The target is an ABM domain-containing protein from Verrucomicrobiales.

Target sequence: MADHSSVVSIHPYFKIHEGKLDEVKALLPEFVAKVEDEEAALYYNFTLNGDELFCREGYVGAAGALAHVENVGPELDLLFSLVEMTRMEIHGPAEELEKLREPFAALNPTWWNYQCGLTGQGE

Starting minibinder sequence: SLLKRVLKEMMSPEMDFWERIFAAYKIELIEEAEEEAGEELDEEEDEESLAYYERRYGERHGPFLARLRARYAAAQ

Folding the sequences together gives this model.
Amino acid sequence: MADHSSVVSIHPYFKIHEGKLDEVKALLPEFVAKVEDEEAALYYNFTLNGDELFCREGYVGAAGALAHVENVGPELDLLFSLVEMTRMEIHGPAEELEKLREPFAALNPTWWNYQCGLTGQGE
Amino acid sequence: SLLKRVLKEMMSPEMDFWERIFAAYKIELIEEAEEEAGEELDEEEDEESLAYYERRYGERHGPFLARLRARYAAAQ
């Protein structure tokens, strides 16, 4: 069982613009291909509910989250032409989240400080 | 290192989002390297980093990197 106590996870909620669903679906594998090279990416999964898109994504610390956003910058530029971000949450240890406050401020996220969770056997 | 201090000083509302992400990422990497080494990175190491950024990220971050180089040189 993976220990997620140090994970920084990003929780973006997107609404897909009318008529853009197929374009969004075609773009998602390009994100995944880029993330395959990110050593600090722990999980990265797009999910879809009609015209609403979400990504379940987690990284090793603030540095991992920053590396990801830098890595997929071009793909994010394209995605934002096809969707609107309606909500953004960032979860993780308080000290890691402090490193992200300024760089992520423009996304207007809510911040969720890690408290406790499932860890490996014997925790 | 001086490079880390210059990056921190450049952080401002005037930076666009992508420049802030890039700068914050490199600050974290420098801090990690200094922690592992037990000492601040020196000018030679800063120059190696700057040259690497210019080669690797010049297409996407060229204007920012030009400003960074100028600020670093002024601070030396």

All structures here are computed rather than measured, as is every verdict on whether a mutation strengthens, weakens or preserves binding.

What happens when the starting binder, our first parent sequence, receives F17I and I21Y? Both sit in helix 2, where F17 rests against target V69 and L107, and I21 nestles among target L66, V69, E70, P103 and F104. The predicted effect is strongly negative, and neither mutation is kept. The mutant cannot be placed reliably on the target. Tyrosine may crowd the largely nonpolar space that isoleucine filled, though losing the ring at position 17 could also matter.

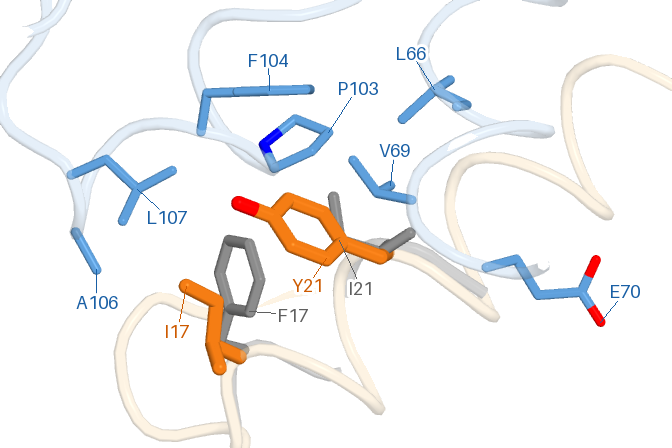
Binder mutations F17I and I21Y, with old side chains in gray, new ones in orange, and target residues including L66, V69, F104 and L107 in blue. In every panel, a dashed line is a polar contact in that particular model; the discussion ignores those that don't recur across predictions.

Does I27T matter, given that this helix 2 isoleucine has no lasting contact with the target? It has a large negative predicted effect and leaves the binding geometry uncertain. Contacts do not explain this, but threonine is more polar and a poorer helix former, so it might unsettle the binder's own fold.

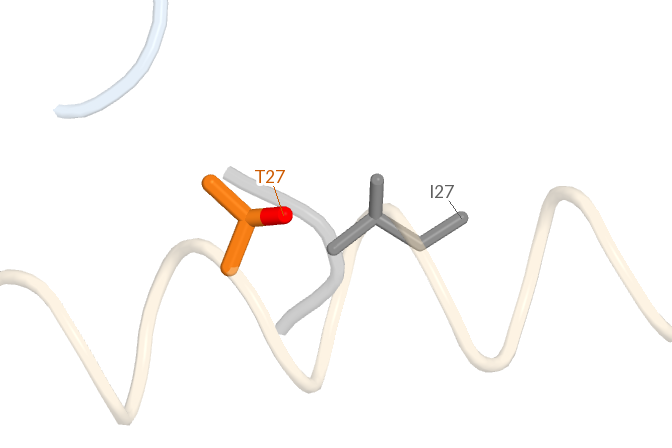
Binder mutation I27T, overlaid on the parent's pose, with no target residue near enough to draw.

How does the binder fare with E28H and A66E? In helix 2, E28 touches target A63 and forms a salt bridge with target K99, while binder A66 in helix 3 has no steady partner on the target. The predicted effect is sharply negative. H28 still meets A63 but loses K99. Binder R60 gains a hydrogen bond to the backbone of target G73, and binder H61 no longer lies against target E70. Histidine cannot supply a negative charge for the lysine, a plausible cost, although A66E may contribute.

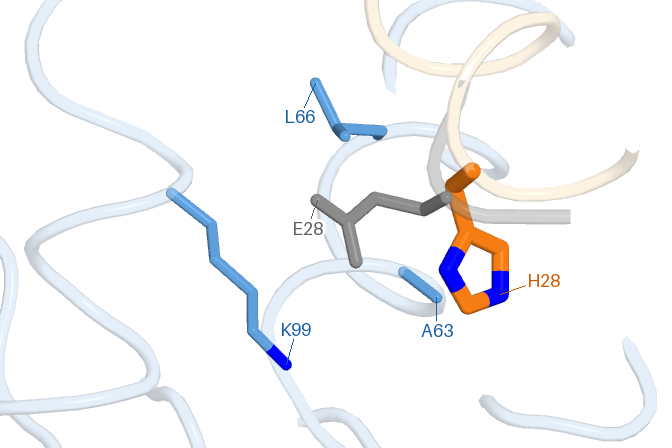
Binder mutation E28H beside target A63, L66 and K99.

What if M11A shrinks one binder side chain while A24F enlarges another? M11, in a loop, leans on target E102, and A24 in helix 2 fits against target L66 and P103. Together they have a strongly negative predicted effect, and no dependable complex emerges. A phenyl ring may not fit where a methyl group sat, and the shorter loop residue may give up useful contact.

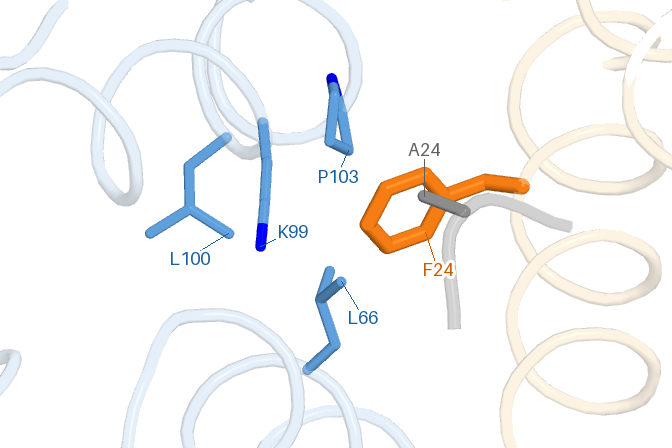
Binder mutation A24F, overlaid on the parent's pose, near target L66, K99, L100 and P103.

How do the neighboring helix 2 mutations A24I and Y25M play out? Binder A24 meets target L66 and P103, and binder Y25 lies across target L66, A67 and E70. The predicted effect is negative by a wide margin, with no trustworthy placement of the mutant. Branched bulk at position 24 could hold the helix off the target, or flexible methionine could be a poor substitute for the flat ring.

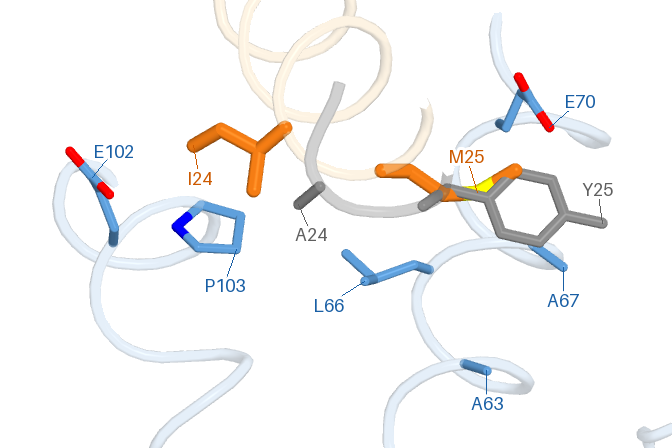
Binder mutations A24I and Y25M with target residues including L66, A67, E70 and P103.

What comes of pairing F22W with E28V in helix 2? Binder F22 only grazes target E70, whereas E28 contacts target A63 and pairs with the charge of target K99. A large negative effect is predicted. W22 settles against E70, and V28 touches both A63 and K99 without the salt bridge. Binder F17 also loses target V69, and binder R60 loses target G73 and its salt bridge to target D77. Added packing seems not to repay these losses, though the blame cannot be divided between the mutations.

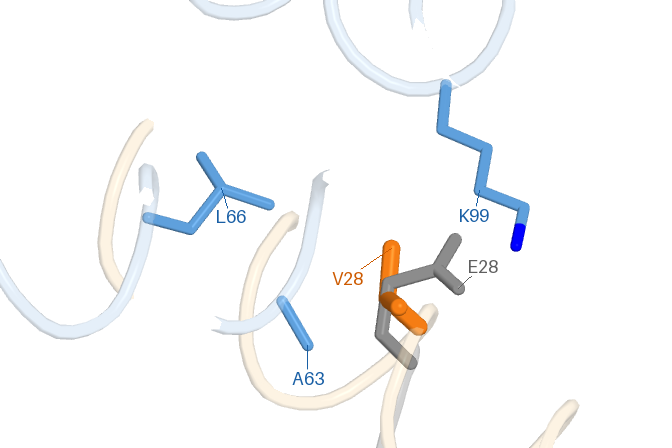
Binder mutation E28V facing target A63, L66 and K99.

Suppose two polar binder residues turn hydrophobic, through S12F and R20L? S12 in the loop brushes target E102, and R20 in helix 2 lightly contacts target E102 and P103. The predicted effect is heavily negative. No bound arrangement is clear enough to inspect, but greasy groups may be poorly suited to the surroundings of the charged E102.

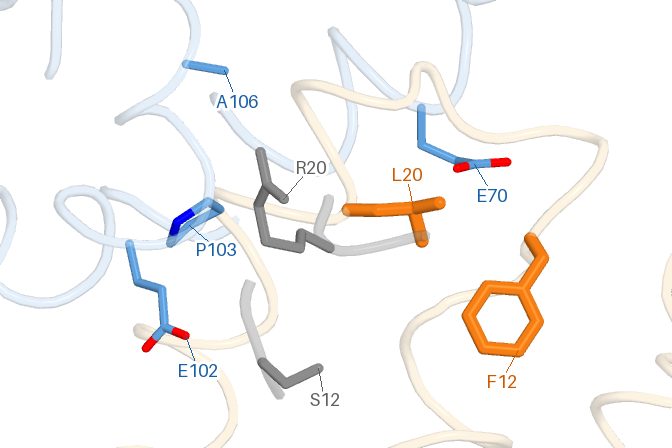
Binder mutations S12F and R20L, overlaid on the parent's pose, with target E70, E102, P103 and A106.

What does F17L do alone, replacing the binder ring that lies against target V69 and L107? Its predicted effect is negative. L17 keeps L107 but loses V69, while binder R20 makes fuller contact with target P103. Leucine preserves the hydrophobic character but apparently lacks the reach to span this patch.

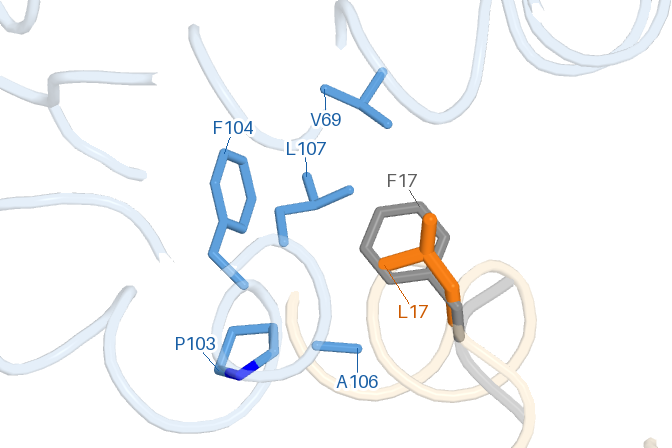
Binder mutation F17L among target V69, P103, F104, A106 and L107.

And if F17L comes with F22M? This replaces two helix 2 rings, the first touching target V69 and L107 and the second skimming target E70. Here the predicted effect is strongly negative, and the binder's position becomes uncertain. Since F17L alone costs less, F22M appears to add harm, perhaps because F22 helps support the binder's fold.

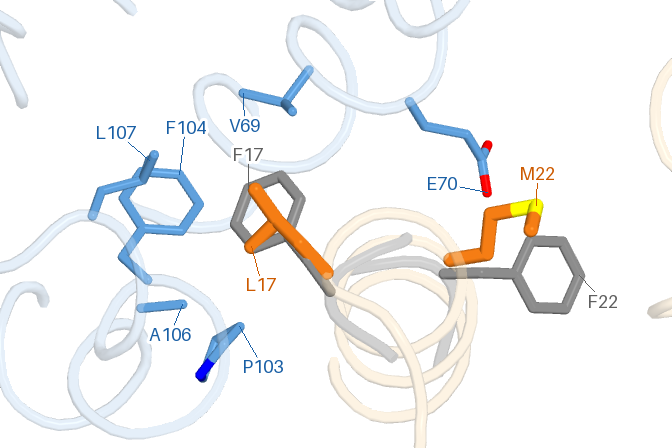
Binder mutations F17L and F22M with target residues including V69, E70 and L107.

What follows from R20A together with H61I? Binder R20 sits at the fringe of target E102 and P103, and H61 in helix 3 rests on target E70 and hydrogen bonds to it. The pair has a large negative predicted effect and yields no convincing complex. Isoleucine's side chain cannot make that hydrogen bond, which may be part of the cause, but neither mutation is tested alone.

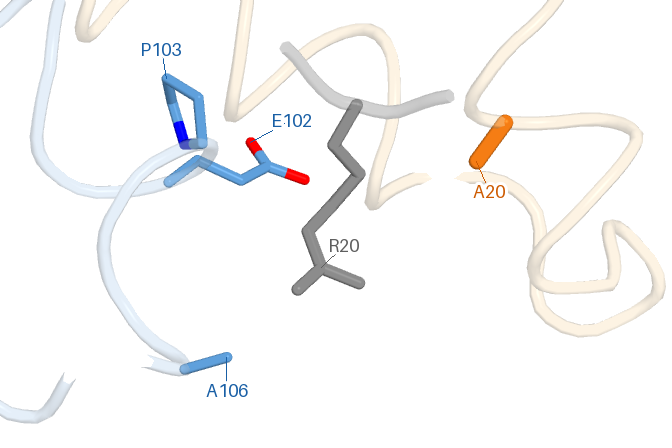
Binder mutation R20A, overlaid on the parent's pose, near target E102, P103 and A106.

How does helix 3 respond to R60M? Binder R60 lies along target G73 and P74 and forms a salt bridge with target D77. The predicted effect is steeply negative. M60 makes no lasting contact with the target, and binder H61 loses both its packing and its hydrogen bond with target E70. The arginine's charge probably helps tether this stretch of helix 3, holding its neighbor in place too.

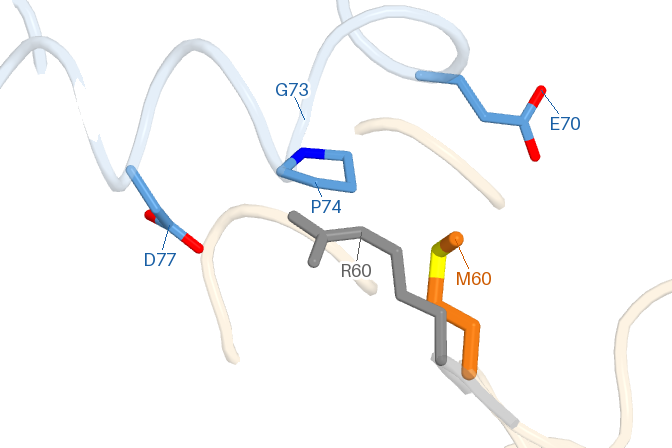
Binder mutation R60M opposite target E70, G73, P74 and D77.

What about F17R and F22Y, which make helix 2 more polar? Binder F17 covers target V69 and L107, while F22 has only glancing contact with target E70. A strongly negative effect is predicted, without a reliable bound structure. Putting a charge against valine and leucine is likely costly, and the part played by tyrosine is unknown.

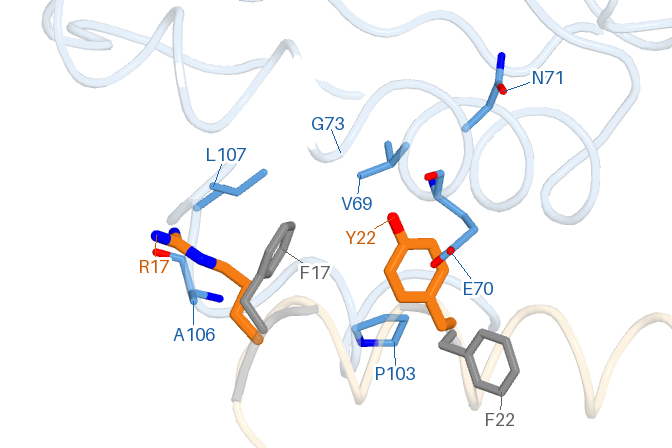
Binder mutations F17R and F22Y, overlaid on the parent's pose, with target residues including V69, E70 and L107.

What does R20P do at a binder position that only just reaches target E102 and P103? The predicted effect is large and negative, and the mutant finds no well-defined place on the target. Proline lacks the backbone hydrogen bond donor that a helix relies on, so it may distort helix 2 right beside binder I21.

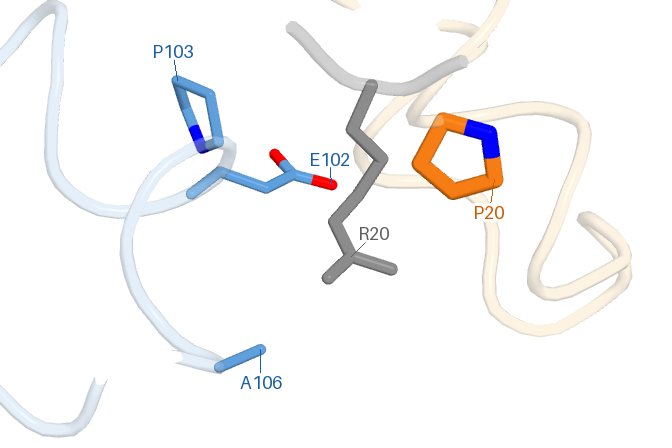
Binder mutation R20P, overlaid on the parent's pose, beside target E102, P103 and A106.

Where do E28M and Y57V lead? Binder E28 touches target A63 and bridges to target K99, and Y57 in helix 3 faintly contacts target E70. Their predicted effect is severely negative, leaving the new contacts unresolved. Methionine cannot form the salt bridge, a loss shared by the other mutants at position 28, though each carries a second mutation.

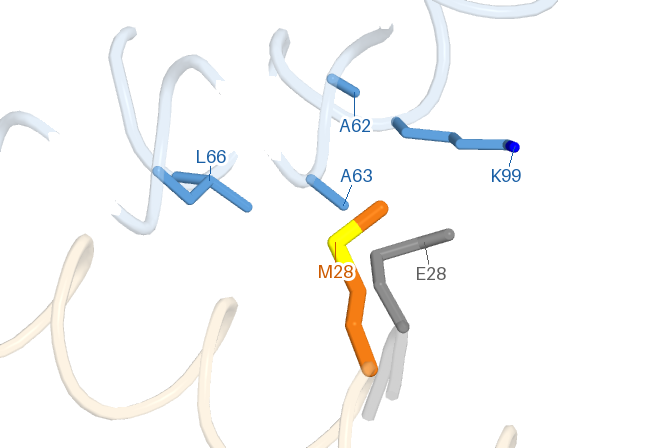
Binder mutation E28M near target A62, A63, L66 and K99.

How does R20N fare, with a short, neutral amide replacing the binder arginine that brushes target E102 and P103? The predicted effect is positive, and this mutant becomes the parent sequence. N20 touches P103 only lightly, while binder M11 gains contact with that proline. The smaller side chain may give the loop room to settle against the target.

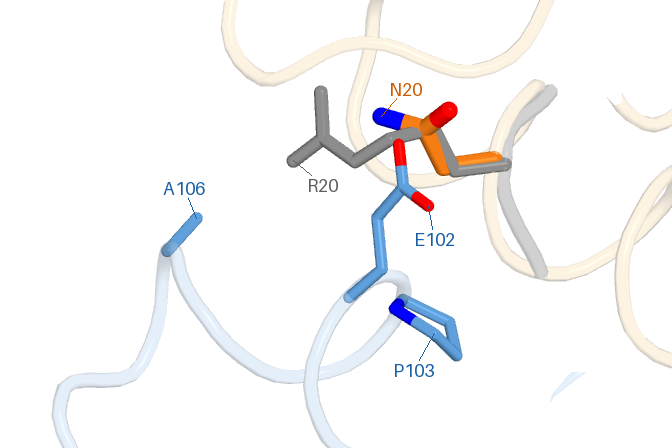
Binder mutation R20N with target E102, P103 and A106.

What happens when W18Q is added? In helix 2, W18 lies against target V69, G73 and L76 and hydrogen bonds to target D77. The mutation has a positive predicted effect and joins R20N in the parent sequence. Q18 merely grazes those residues and target E70. Binder F22 now rests on E70, and binder R60 leaves G73 for a salt bridge with E70 and a hydrogen bond to its backbone, while binder H61 loses its packing there. Glutamine's own contacts do not explain the gain, but removing the bulky ring may let its neighbors fit better.

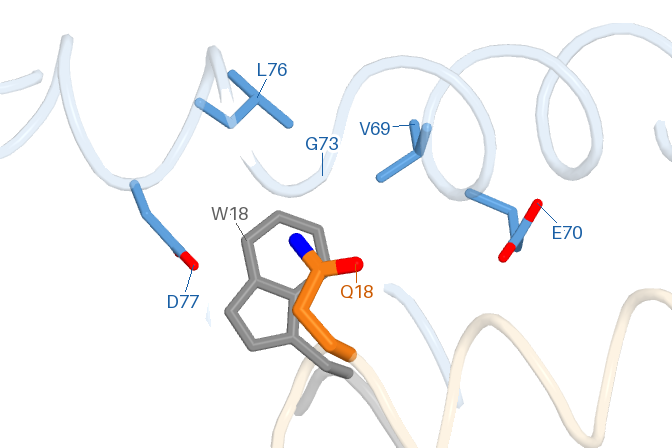
Binder mutation W18Q beside target V69, E70, G73, L76 and D77.

What do Q18R and Y52E bring? Binder Q18 is in loose contact with target V69, E70, G73, L76 and D77, and Y52 in helix 3 has no persistent target contact. The predicted effect is positive, so both enter the parent sequence. R18 forms a salt bridge with D77, while E52 stays off the interface. Binder R60 gives up its bonds to E70 and returns to G73 and its salt bridge with D77, and binder E28 picks up contact with target A63. More positive charge around the aspartate is a likely benefit, though Y52E may share the credit.

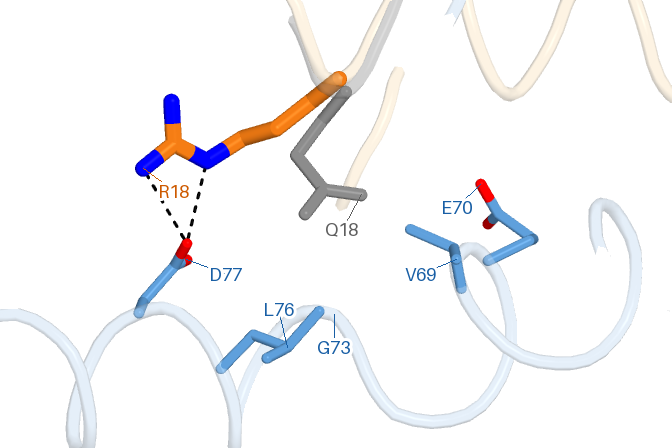
Binder mutation Q18R facing target V69, E70, G73, L76 and D77.

How does F17I behave by itself in this parent sequence, where binder F17 contacts target V69, F104, A106 and L107? A negative effect is predicted, so phenylalanine stays. I17 retains only L107, and binder I21 loses target L66 and E70. Like leucine, isoleucine seems too small to cover the patch, and the mismatch may shift the next turn of the helix.

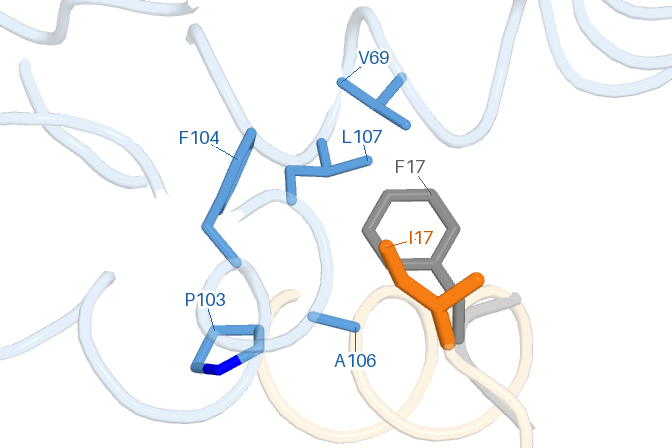
Binder mutation F17I among target V69, P103, F104, A106 and L107.

What results from M11L with R18Y? The binder's loop methionine lies against target E102 and P103, and R18 pairs with target D77. The predicted effect is negative, and the parent sequence stands. L11 keeps only E102, while Y18 touches target G73 and D77 and hydrogen bonds to the latter. Binder S12 loses its backbone hydrogen bond to E102, and binder R60 its salt bridge to D77. A neutral hydrogen bond may be a poor trade for charge pairing, although the looser loop could matter as much.

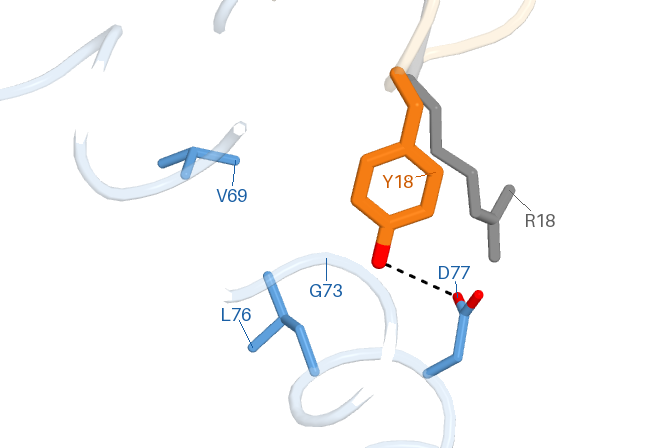
Binder mutation R18Y near target V69, G73, L76 and D77.

The best design overall carries W18R, R20N and Y52E relative to the start. Their combined predicted effect is strongly positive, and the interface is modelled with confidence.

Final sequence: SLLKRVLKEMMSPEMDFRENIFAAYKIELIEEAEEEAGEELDEEEDEESLAEYERRYGERHGPFLARLRARYAAAQ

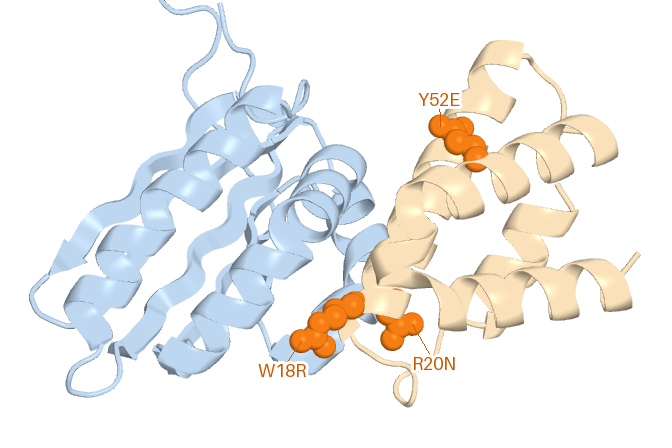
The whole final complex, with the target in pale blue, the binder in pale orange and the side chains that differ from the start as orange spheres.

Against this target, the predictions favor a helix with a hydrophobic center and charged partners on either side. Binder position 17 does best as phenylalanine, spanning target V69, F104, A106 and L107. Binder I21, a small A24 and an aromatic Y25 cover the surface around target L66, although these were only mutated in pairs. At the edges, the favored design sets binder E28 against target K99, binder R18 and R60 against target D77, and binder H61 within hydrogen bonding reach of target E70. Of these, R60 has the clearest individual support. Asparagine is preferred at binder position 20, with the loop's M11 lying against target E102 and P103.

The predictions disfavor aliphatic replacements for binder F17, proline within helix 2 and the loss of R60's charge. Less directly, they argue against a charge at position 17, bulk at position 24 and removing the acid at position 28. They also favor keeping binder I27 and probably F22, which appear to matter despite having little or no contact with the target.